# An Antibody Fv on an Archaeal TfoX N-Terminal Domain, Replacement by Replacement

The target is a TfoX N-terminal domain-containing protein from Archaea, and the binder is an antibody Fv, a heavy and a light variable domain.

Target: MKWYNEELTSKLRESLEKEIIGWYKVTSKKMLGCPCYLANGKMFAGLITKAVVITKLTEFEIIEIKKLHETKPFNVGGKTLKKWGCLPLDPIDLKSILPLIVKSYERALNKK
Starting binder: VH: EVQLQQSGPVLVKPGASVKISCKASGYEFTRARMHWVRQSNGKSLEWIGRINPDSGTASYKHNFKDKASLTVDKSSSTAYMELHSLTSEDSAVYYCARYNGRYWGQGTTLTVSS VL: QAVVTQESALTTSPGETVTLTCRSSTGAVLKRNVTNWVQEKPDHLFTGLIAGFGYRFPGVPARFSGSLIGDKAALTITGAQTEDEAIYFCALLGPDSWVFGGGTKLTVL

Here is the predicted structure of the unmutated complex.
């Protein structure tokens, strides 16, 4: 199963990378064909087809996001990753979720 | 450029139903929620509901659950709100609003005349 | 049933700083709450200004900012201009819906 289609997602990826790739200790790599962004070696964000994934949120923050934004459950191996926000998103709306990405980044950066 | 173009003004009698359209352009229609809001007497704003254009799943404020029906047509990038059993109290300007209210339609004036 | 309260009207002058507030009947507005600010200009022209999490939408002038002041959400216009004369609504997200304030009519003289 393909999780990431670059042709369909390239504008979203470019918008995201424009904001985050230059942040302190940020690197990128692909995991299962998906762009993943790491702070100090720990993942804080990624992409699947037409959606941004944010990996270091609390369950409370996921509930609050749903007030503004459609979310998808993110399932791996039959389990839902409750602290991962999966946000389908048009590239023009990227800055609207940037504060959530910043929170995830700071948590990843500071994790031991 | 994002645009939301609503259908024109409507004059109907009490008890009628009306369907208001909101045609979206300038973004991928399925990637943002569409909200519906009405403004009565030029001041009060009331949220009616929202629809996920990808799934077609709608959610309504409790007092509008029997008043409004939200749908979409993905092929034309158009959201619809049908209003039922209209009374003079439903006379208002009705708006579609994209995502979290960044972009709004121009409004559709509904007049329910006895 | 939350009620959102805003000033009904405020008057300011060009170049002045003015702050509009938004209070919830159910308690303090917290940093984690989502507050949206919307401008209505003549002829039913609605434009979003401030999204949840305090971000100004692209294209909105830098003089507009969203914040928390005490237990209220606030919209501040730093250096008001005559074209800022409008009605300003806040919206607080409740569990199942958006709750709008009654709107603040801002006059710039």

Everything below, structures and outcomes alike, is computed; no assay stands behind it. Residues are numbered sequentially along each chain, not by an antibody scheme.

The site mixes charge and grease. Target residues K50, K66, K67 and K95 are basic, E64, E70, D90 and D93 are acidic, and F60, L68, L89 and L100 offer nonpolar surface. In the starting model, the heavy chain handles most of the charge. Heavy E28 pairs with K50, heavy R33 with E70 and heavy R98 with D93, while heavy R31 lies against L89 and D90. Heavy N52 hydrogen-bonds to E70 and heavy Y99 to H69. The light chain is greasier: V34, F53 and L93 all rest on L68, and light R32 covers F60. The first parent is this starting binder.

1. As long as heavy R31→Y/R98→K is included, the binder is predicted to fall far below the parent, which stays. In the parent, R31 lies against target L89 and D90, and R98 forms a salt bridge with D93. The mutant has no settled predicted placement, so its new contacts can't be read. Tyrosine gives up the positive charge near D90, a possible cost, but K98 keeps its charge, and the two effects can't be separated.

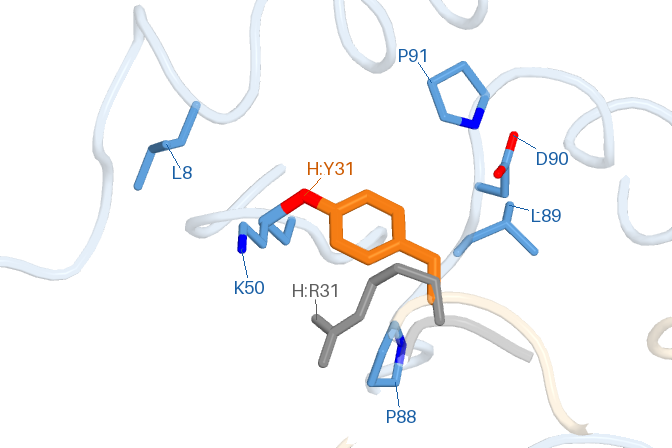
Close-up of heavy R31→Y, with the old side chain in gray, the new one in orange and target residues including K50, P88, L89 and D90 in blue. Only one of the repeated predictions is pictured each time, with dashes for its possible hydrogen bonds; the description keeps to bonds found in a majority of the models.

2. Flagging heavy R33→L with light Y55→H: probably much looser than the parent, which is retained. Heavy R33 does a lot in the parent, with its side chain hydrogen-bonding to the target backbone at K66 and H69 and forming a salt bridge with E70. Light Y55 only grazes K95. The mutant's pose is unreliable, but leucine can neither pair with E70 nor make those hydrogen bonds, which plausibly accounts for some of the loss.

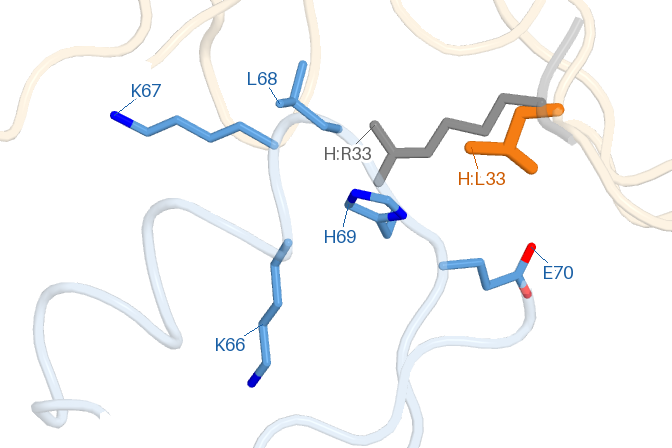
Close-up of heavy R33→L, with target residues K66, H69 and E70 among those drawn.

3. My guess, following the model, is that heavy Y99→L with light V34→D weakens binding severely; the parent is unchanged. Heavy Y99 hydrogen-bonds to target H69 and lies against H69 and D93, while light V34 rests on L68. No dependable pose shows what replaces these contacts. One inference is that aspartate, being charged, suits the nonpolar surface of L68 poorly, though the leucine may contribute too.

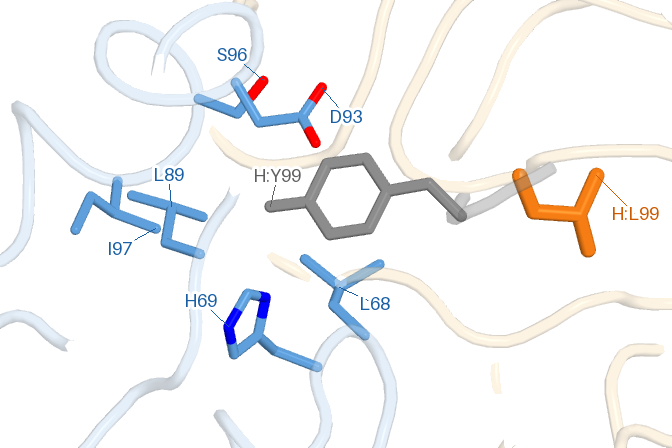
Close-up of heavy Y99→L, laid onto the earlier design's pose, with target residues H69 and D93 among those drawn.

4. The binder bearing heavy N52→S and light L93→Y is predicted to outperform the parent, and it becomes the new parent. Heavy S52 keeps the hydrogen bond to target E70 but loses N52's packing there. Light position 93 moves from L68 to K67, where tyrosine offers a larger, aromatic surface. Elsewhere, heavy R31 reaches P88, light F53 reaches E64 and light W98 settles on L68. These added contacts may explain the gain, but neither replacement can claim it alone.

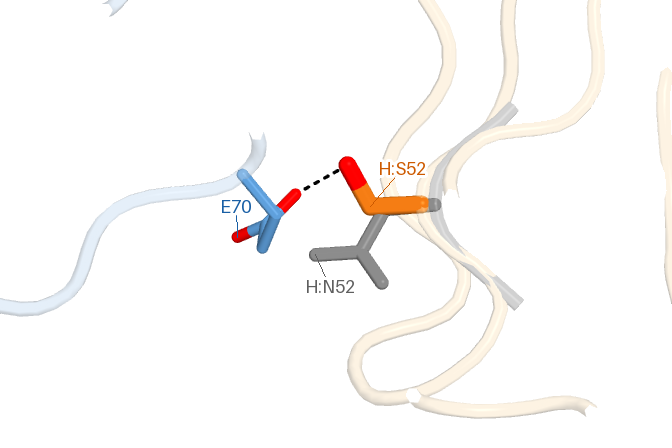
Close-up of heavy N52→S beside target residue E70.

5. Our model suggests that heavy R98→L with light Y55→L greatly hinders recognition of the target, so the parent holds. In this parent, heavy R98 touches target I92 as well as pairing with D93, and light Y55 now lies on K95 and S96. The mutant's placement is uncertain. Leucine could still suit I92, but it has no charge to offer D93, a likely part of the penalty.

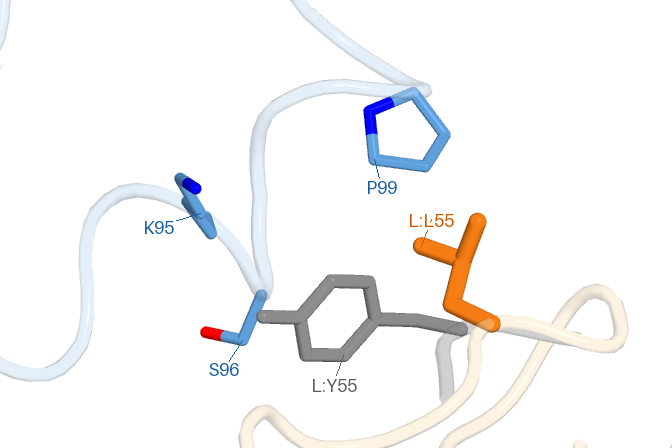
Close-up of light Y55→L, laid onto the earlier design's pose, with target residues K95, S96 and P99.

6. Mutant heavy R31→K/light N36→I: predicted affinity increased relative to the parent, and both replacements carry forward. Heavy K31 keeps its contacts with target P88, L89 and D90 and adds K50, while the parent's R31 sits near the like-charged K72. Light I36 grazes L68 just as N36 does, though a nonpolar side chain should suit leucine better. The backbone of light V34 also gains a hydrogen bond to E64. Which change matters more is unresolved.

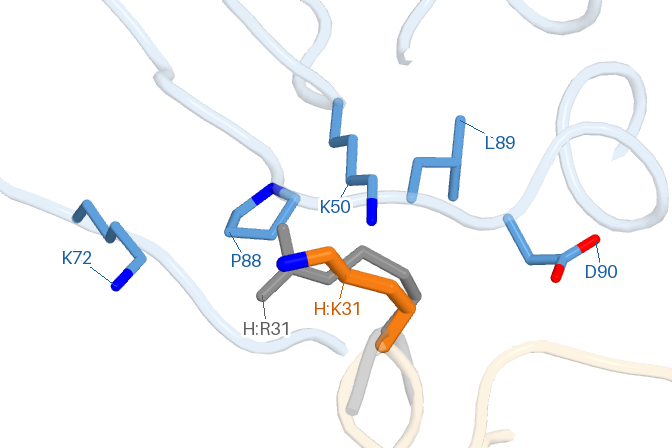
Close-up of heavy R31→K, with target residues K50, K72, P88, L89 and D90.

7. As long as heavy N100→H and light P58→S are both present, the binder is expected to underperform the parent, which remains in place. Heavy position 100 rests on target L68 before and after. Light P58 has no steady target contact, and S58 merely brushes K95. The listed contacts don't explain the loss.

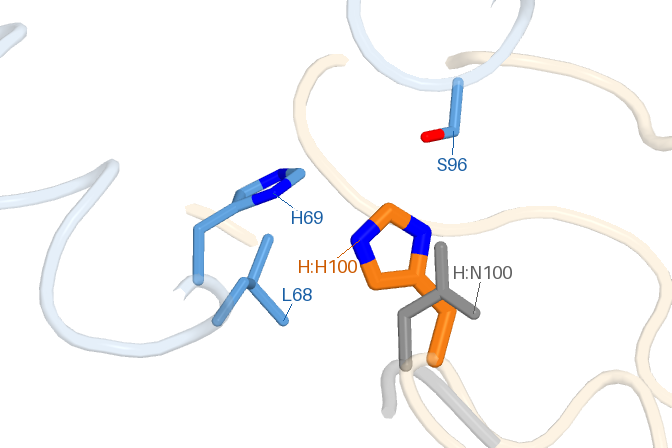
Close-up of heavy N100→H, with target residues L68, H69 and S96.

8. Flagging light G52→S/P58→T: probably looser than the parent, which is kept. Light position 52 grazes target L68 either way, and T58 makes only slight contact with K95 where P58 had nothing steady. Light F53 picks up P99, but the hydrogen bond from the backbone of light V34 to E64 disappears. That lost bond may contribute to the predicted decline.

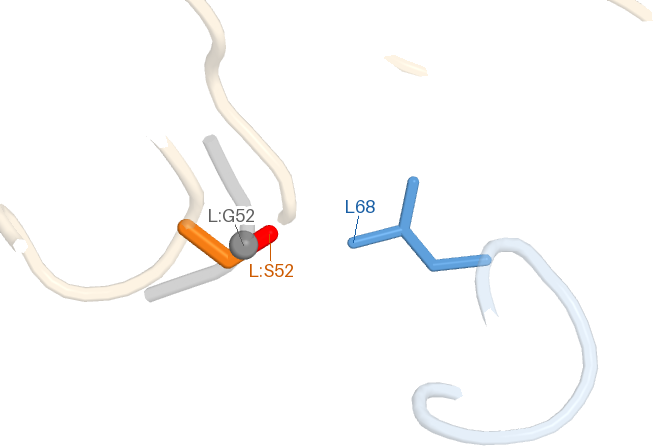
Close-up of light G52→S beside target residue L68.

9. My guess is that heavy K31→N/R33→K weakens binding, as the model predicts, and the parent stays. N31 gains a hydrogen bond to target D90 but gives up K50, P88 and L89. K33 still hydrogen-bonds to the backbone of H69, but no longer to that of K66, and its salt bridge with E70 is gone. Heavy E28 also loses K50, and light V34 loses its backbone bond to E64. The shorter asparagine plausibly covers less surface, though the shares of blame are unknown.

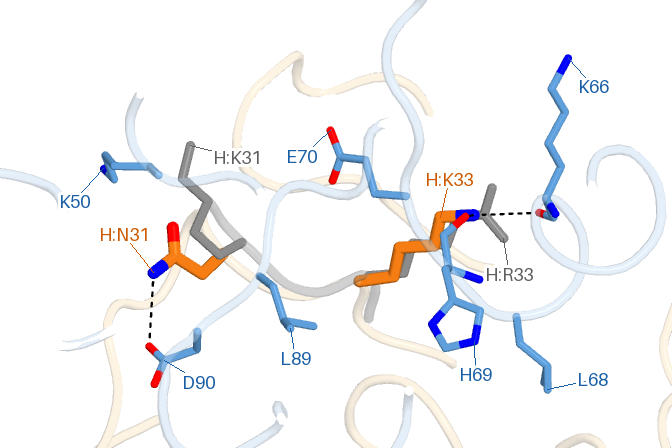
Close-up of heavy K31→N and R33→K, with target residues K50, D90, H69 and E70 among those drawn.

10. The binder bearing heavy Y99→F and light R32→I is predicted to perform much like the parent, so nothing carries forward. F99 loses the hydrogen bond to target H69 and the packing on H69 and D93, keeping only a faint touch on L68. Light I32 stays on F60 and adds E61. Perhaps the nonpolar isoleucine compensates on F60, but the paired result can't show that.

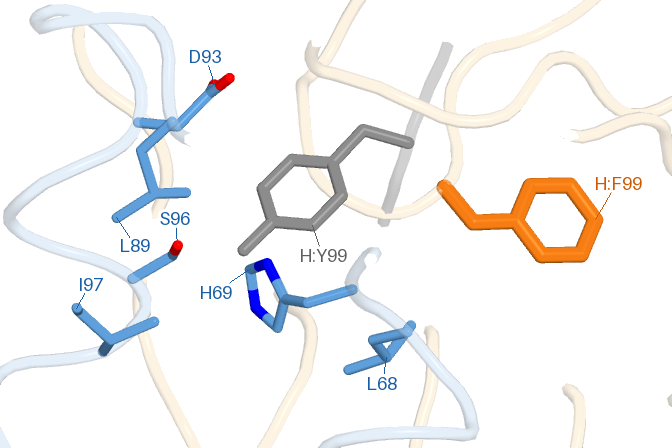
Close-up of heavy Y99→F, with target residues L68, H69 and D93 among those drawn.

11. Our model suggests that light Y55→M with light P58→G does not noticeably affect recognition of the target; the parent is kept. Y55 lies on target K95 and S96, whereas M55 shifts to P99. Position 58 has no steady contact in either version. Methionine's nonpolar side chain may find enough surface on P99 to make up for the lost contacts.

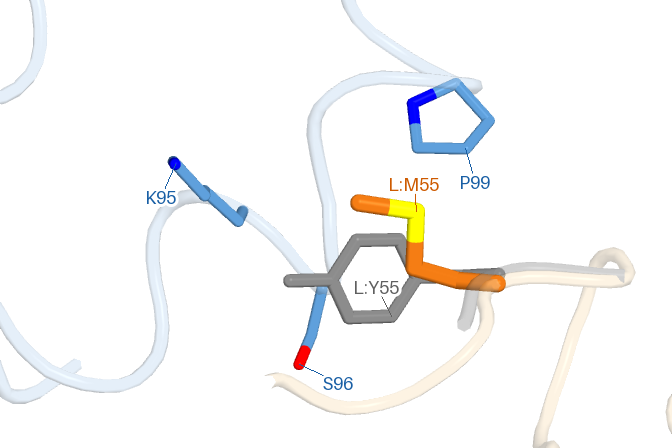
Close-up of light Y55→M, with target residues K95, S96 and P99.

12. Mutant light V34→L/Y93→L: predicted affinity about matched to the parent, which does not change. L34 trades E64 and L68 for K67 and loses the backbone hydrogen bond to E64. L93 goes the other way, from K67 to L68, and light F53 lets go of L100. Both new side chains are nonpolar, so they can plausibly share this greasy surface in more than one arrangement.

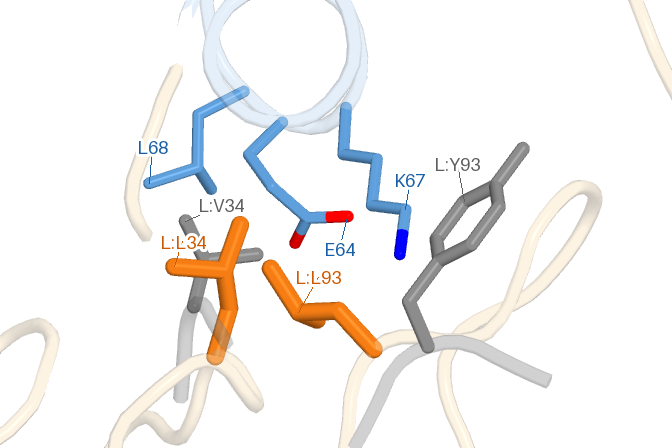
Close-up of light V34→L and Y93→L, with target residues E64, K67 and L68.

13. As long as heavy K31→R and heavy Y99→N are included, the binder is predicted to outdo the parent, and it becomes the new parent. R31 keeps target K50, P88, L89 and D90, despite a like charge near K50. N99 keeps the hydrogen bond to H69 while dropping Y99's packing on H69 and D93. Heavy R98 now also rests on I92, which may help. The pair does not reveal which replacement drives the gain.

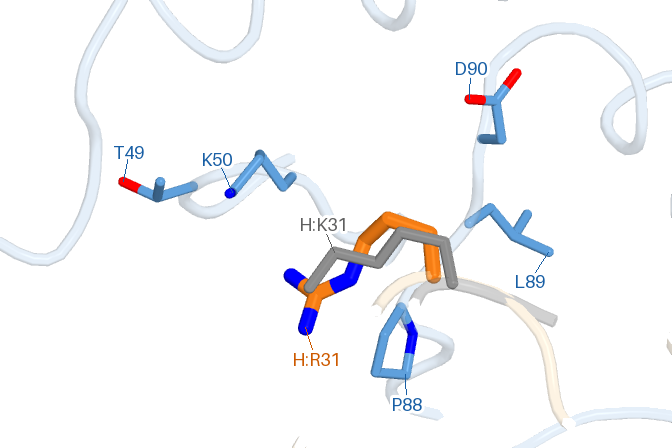
Close-up of heavy K31→R, with target residues T49, K50, P88, L89 and D90.

14. Flagging heavy N99→I with light R32→Y: probably looser than the parent, which stands. I99 rests on target H69 but cannot hydrogen-bond to it through its side chain, a possible cost, although F99 lost a bond there without a clear penalty. Light Y32 remains on F60, and heavy R98 loses its contact with I92.

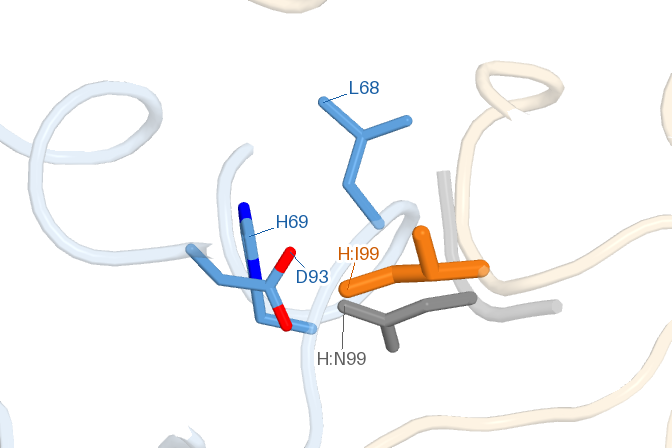
Close-up of heavy N99→I, with target residues L68, H69 and D93.

15. My guess, again the model's, is that heavy R33→Y/N100→H weakens binding badly; the parent remains. Y33 spreads over target L68, H69 and E70 but loses the salt bridge with E70 and the hydrogen bonds to the backbone of K66 and H69. H100 leaves L68 for S96, where it forms a hydrogen bond. Tyrosine's missing positive charge is a likely factor, especially as heavy D54 now sits near the like-charged E70.

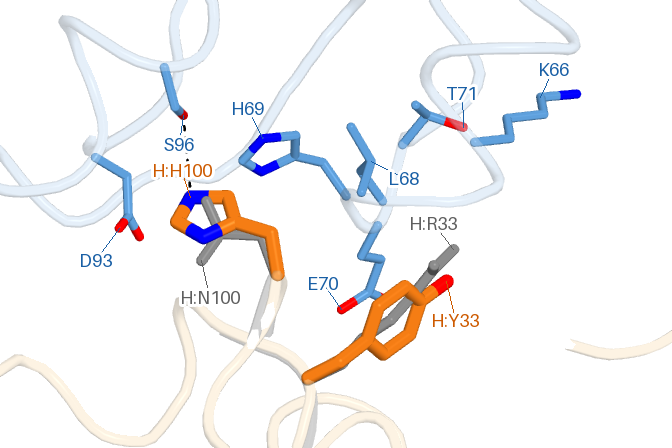
Close-up of heavy R33→Y and N100→H, with target residues L68, E70 and S96 among those drawn.

16. The binder bearing heavy R98→L and light G52→K is predicted to fare far worse than the parent, which is retained. R98 pairs with target D93 and rests on I92; light G52 barely meets L68. The mutant's pose is not trustworthy. Losing the charge opposite D93 is again a plausible cost, and lysine adds positive charge close to a lysine-rich surface, so the blame stays shared.

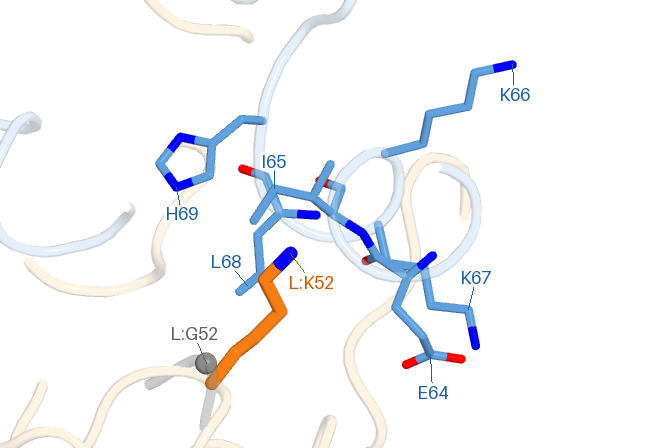
Close-up of light G52→K, laid onto the earlier design's pose, with target residues K66, K67 and L68 among those drawn.

17. Our model suggests that light R32→Y/F53→V strongly hinders recognition of the target, and the parent holds. Y32 stays on target F60, but V53 has no steady contact where F53 covered E64 and L100. Hydrogen bonds to E64 from light N33 and the backbone of light V34 vanish, as does heavy N99's bond to H69. Valine's smaller, non-aromatic side chain may simply cover too little.

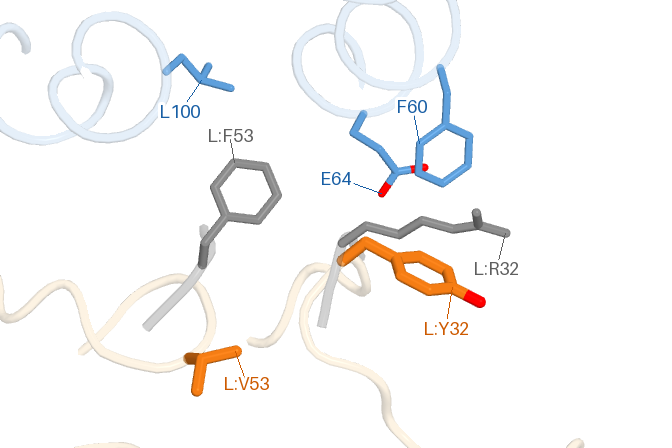
Close-up of light R32→Y and F53→V, with target residues F60, E64 and L100.

The best design overall is therefore the parent set by mutant 13. Relative to the start, it carries heavy N52→S/Y99→N and light N36→I/L93→Y, with heavy position 31 back to arginine. It is predicted to bind far better than the starting binder.

Final binder: VH: EVQLQQSGPVLVKPGASVKISCKASGYEFTRARMHWVRQSNGKSLEWIGRISPDSGTASYKHNFKDKASLTVDKSSSTAYMELHSLTSEDSAVYYCARNNGRYWGQGTTLTVSS VL: QAVVTQESALTTSPGETVTLTCRSSTGAVLKRNVTIWVQEKPDHLFTGLIAGFGYRFPGVPARFSGSLIGDKAALTITGAQTEDEAIYFCALYGPDSWVFGGGTKLTVL

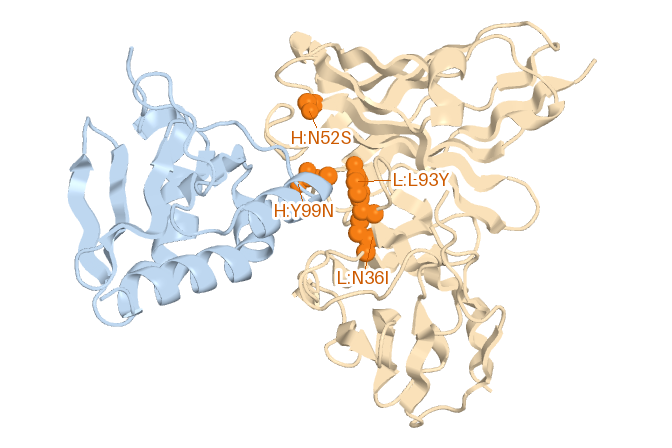
The whole final complex, with the target in pale blue, the binder in pale orange and the side chains that differ from the start as orange spheres.

What does this target want from a binder? On the heavy chain, the predictions favor arginine at 33, facing E70 and the backbone of K66 and H69; leucine, lysine and tyrosine all fare worse there, always alongside another replacement. They also favor arginine at 98, facing D93, since both lysine and leucine appear only in much weaker mutants. At 31, a long, basic side chain across P88, L89 and D90 looks best, and arginine and lysine each appear in a gain. Serine at 52 and asparagine at 99 sit in improved designs and keep hydrogen bonds to E70 and H69, but neither is tested alone.

On the light chain, the predictions favor nonpolar or aromatic side chains around L68 and its neighbors: valine or leucine at 34, isoleucine at 36, phenylalanine at 53, and tyrosine or perhaps leucine at 93. Position 55 accepts tyrosine or methionine. Position 32 keeps F60 covered with arginine, isoleucine or tyrosine, though both tyrosine mutants score worse in company.

The things to avoid are removing positive charge opposite E70 or D93, placing an acid at light 34, and shrinking light F53. Changes at heavy 100 and light 52 are also poor bets, though their partners may share the blame.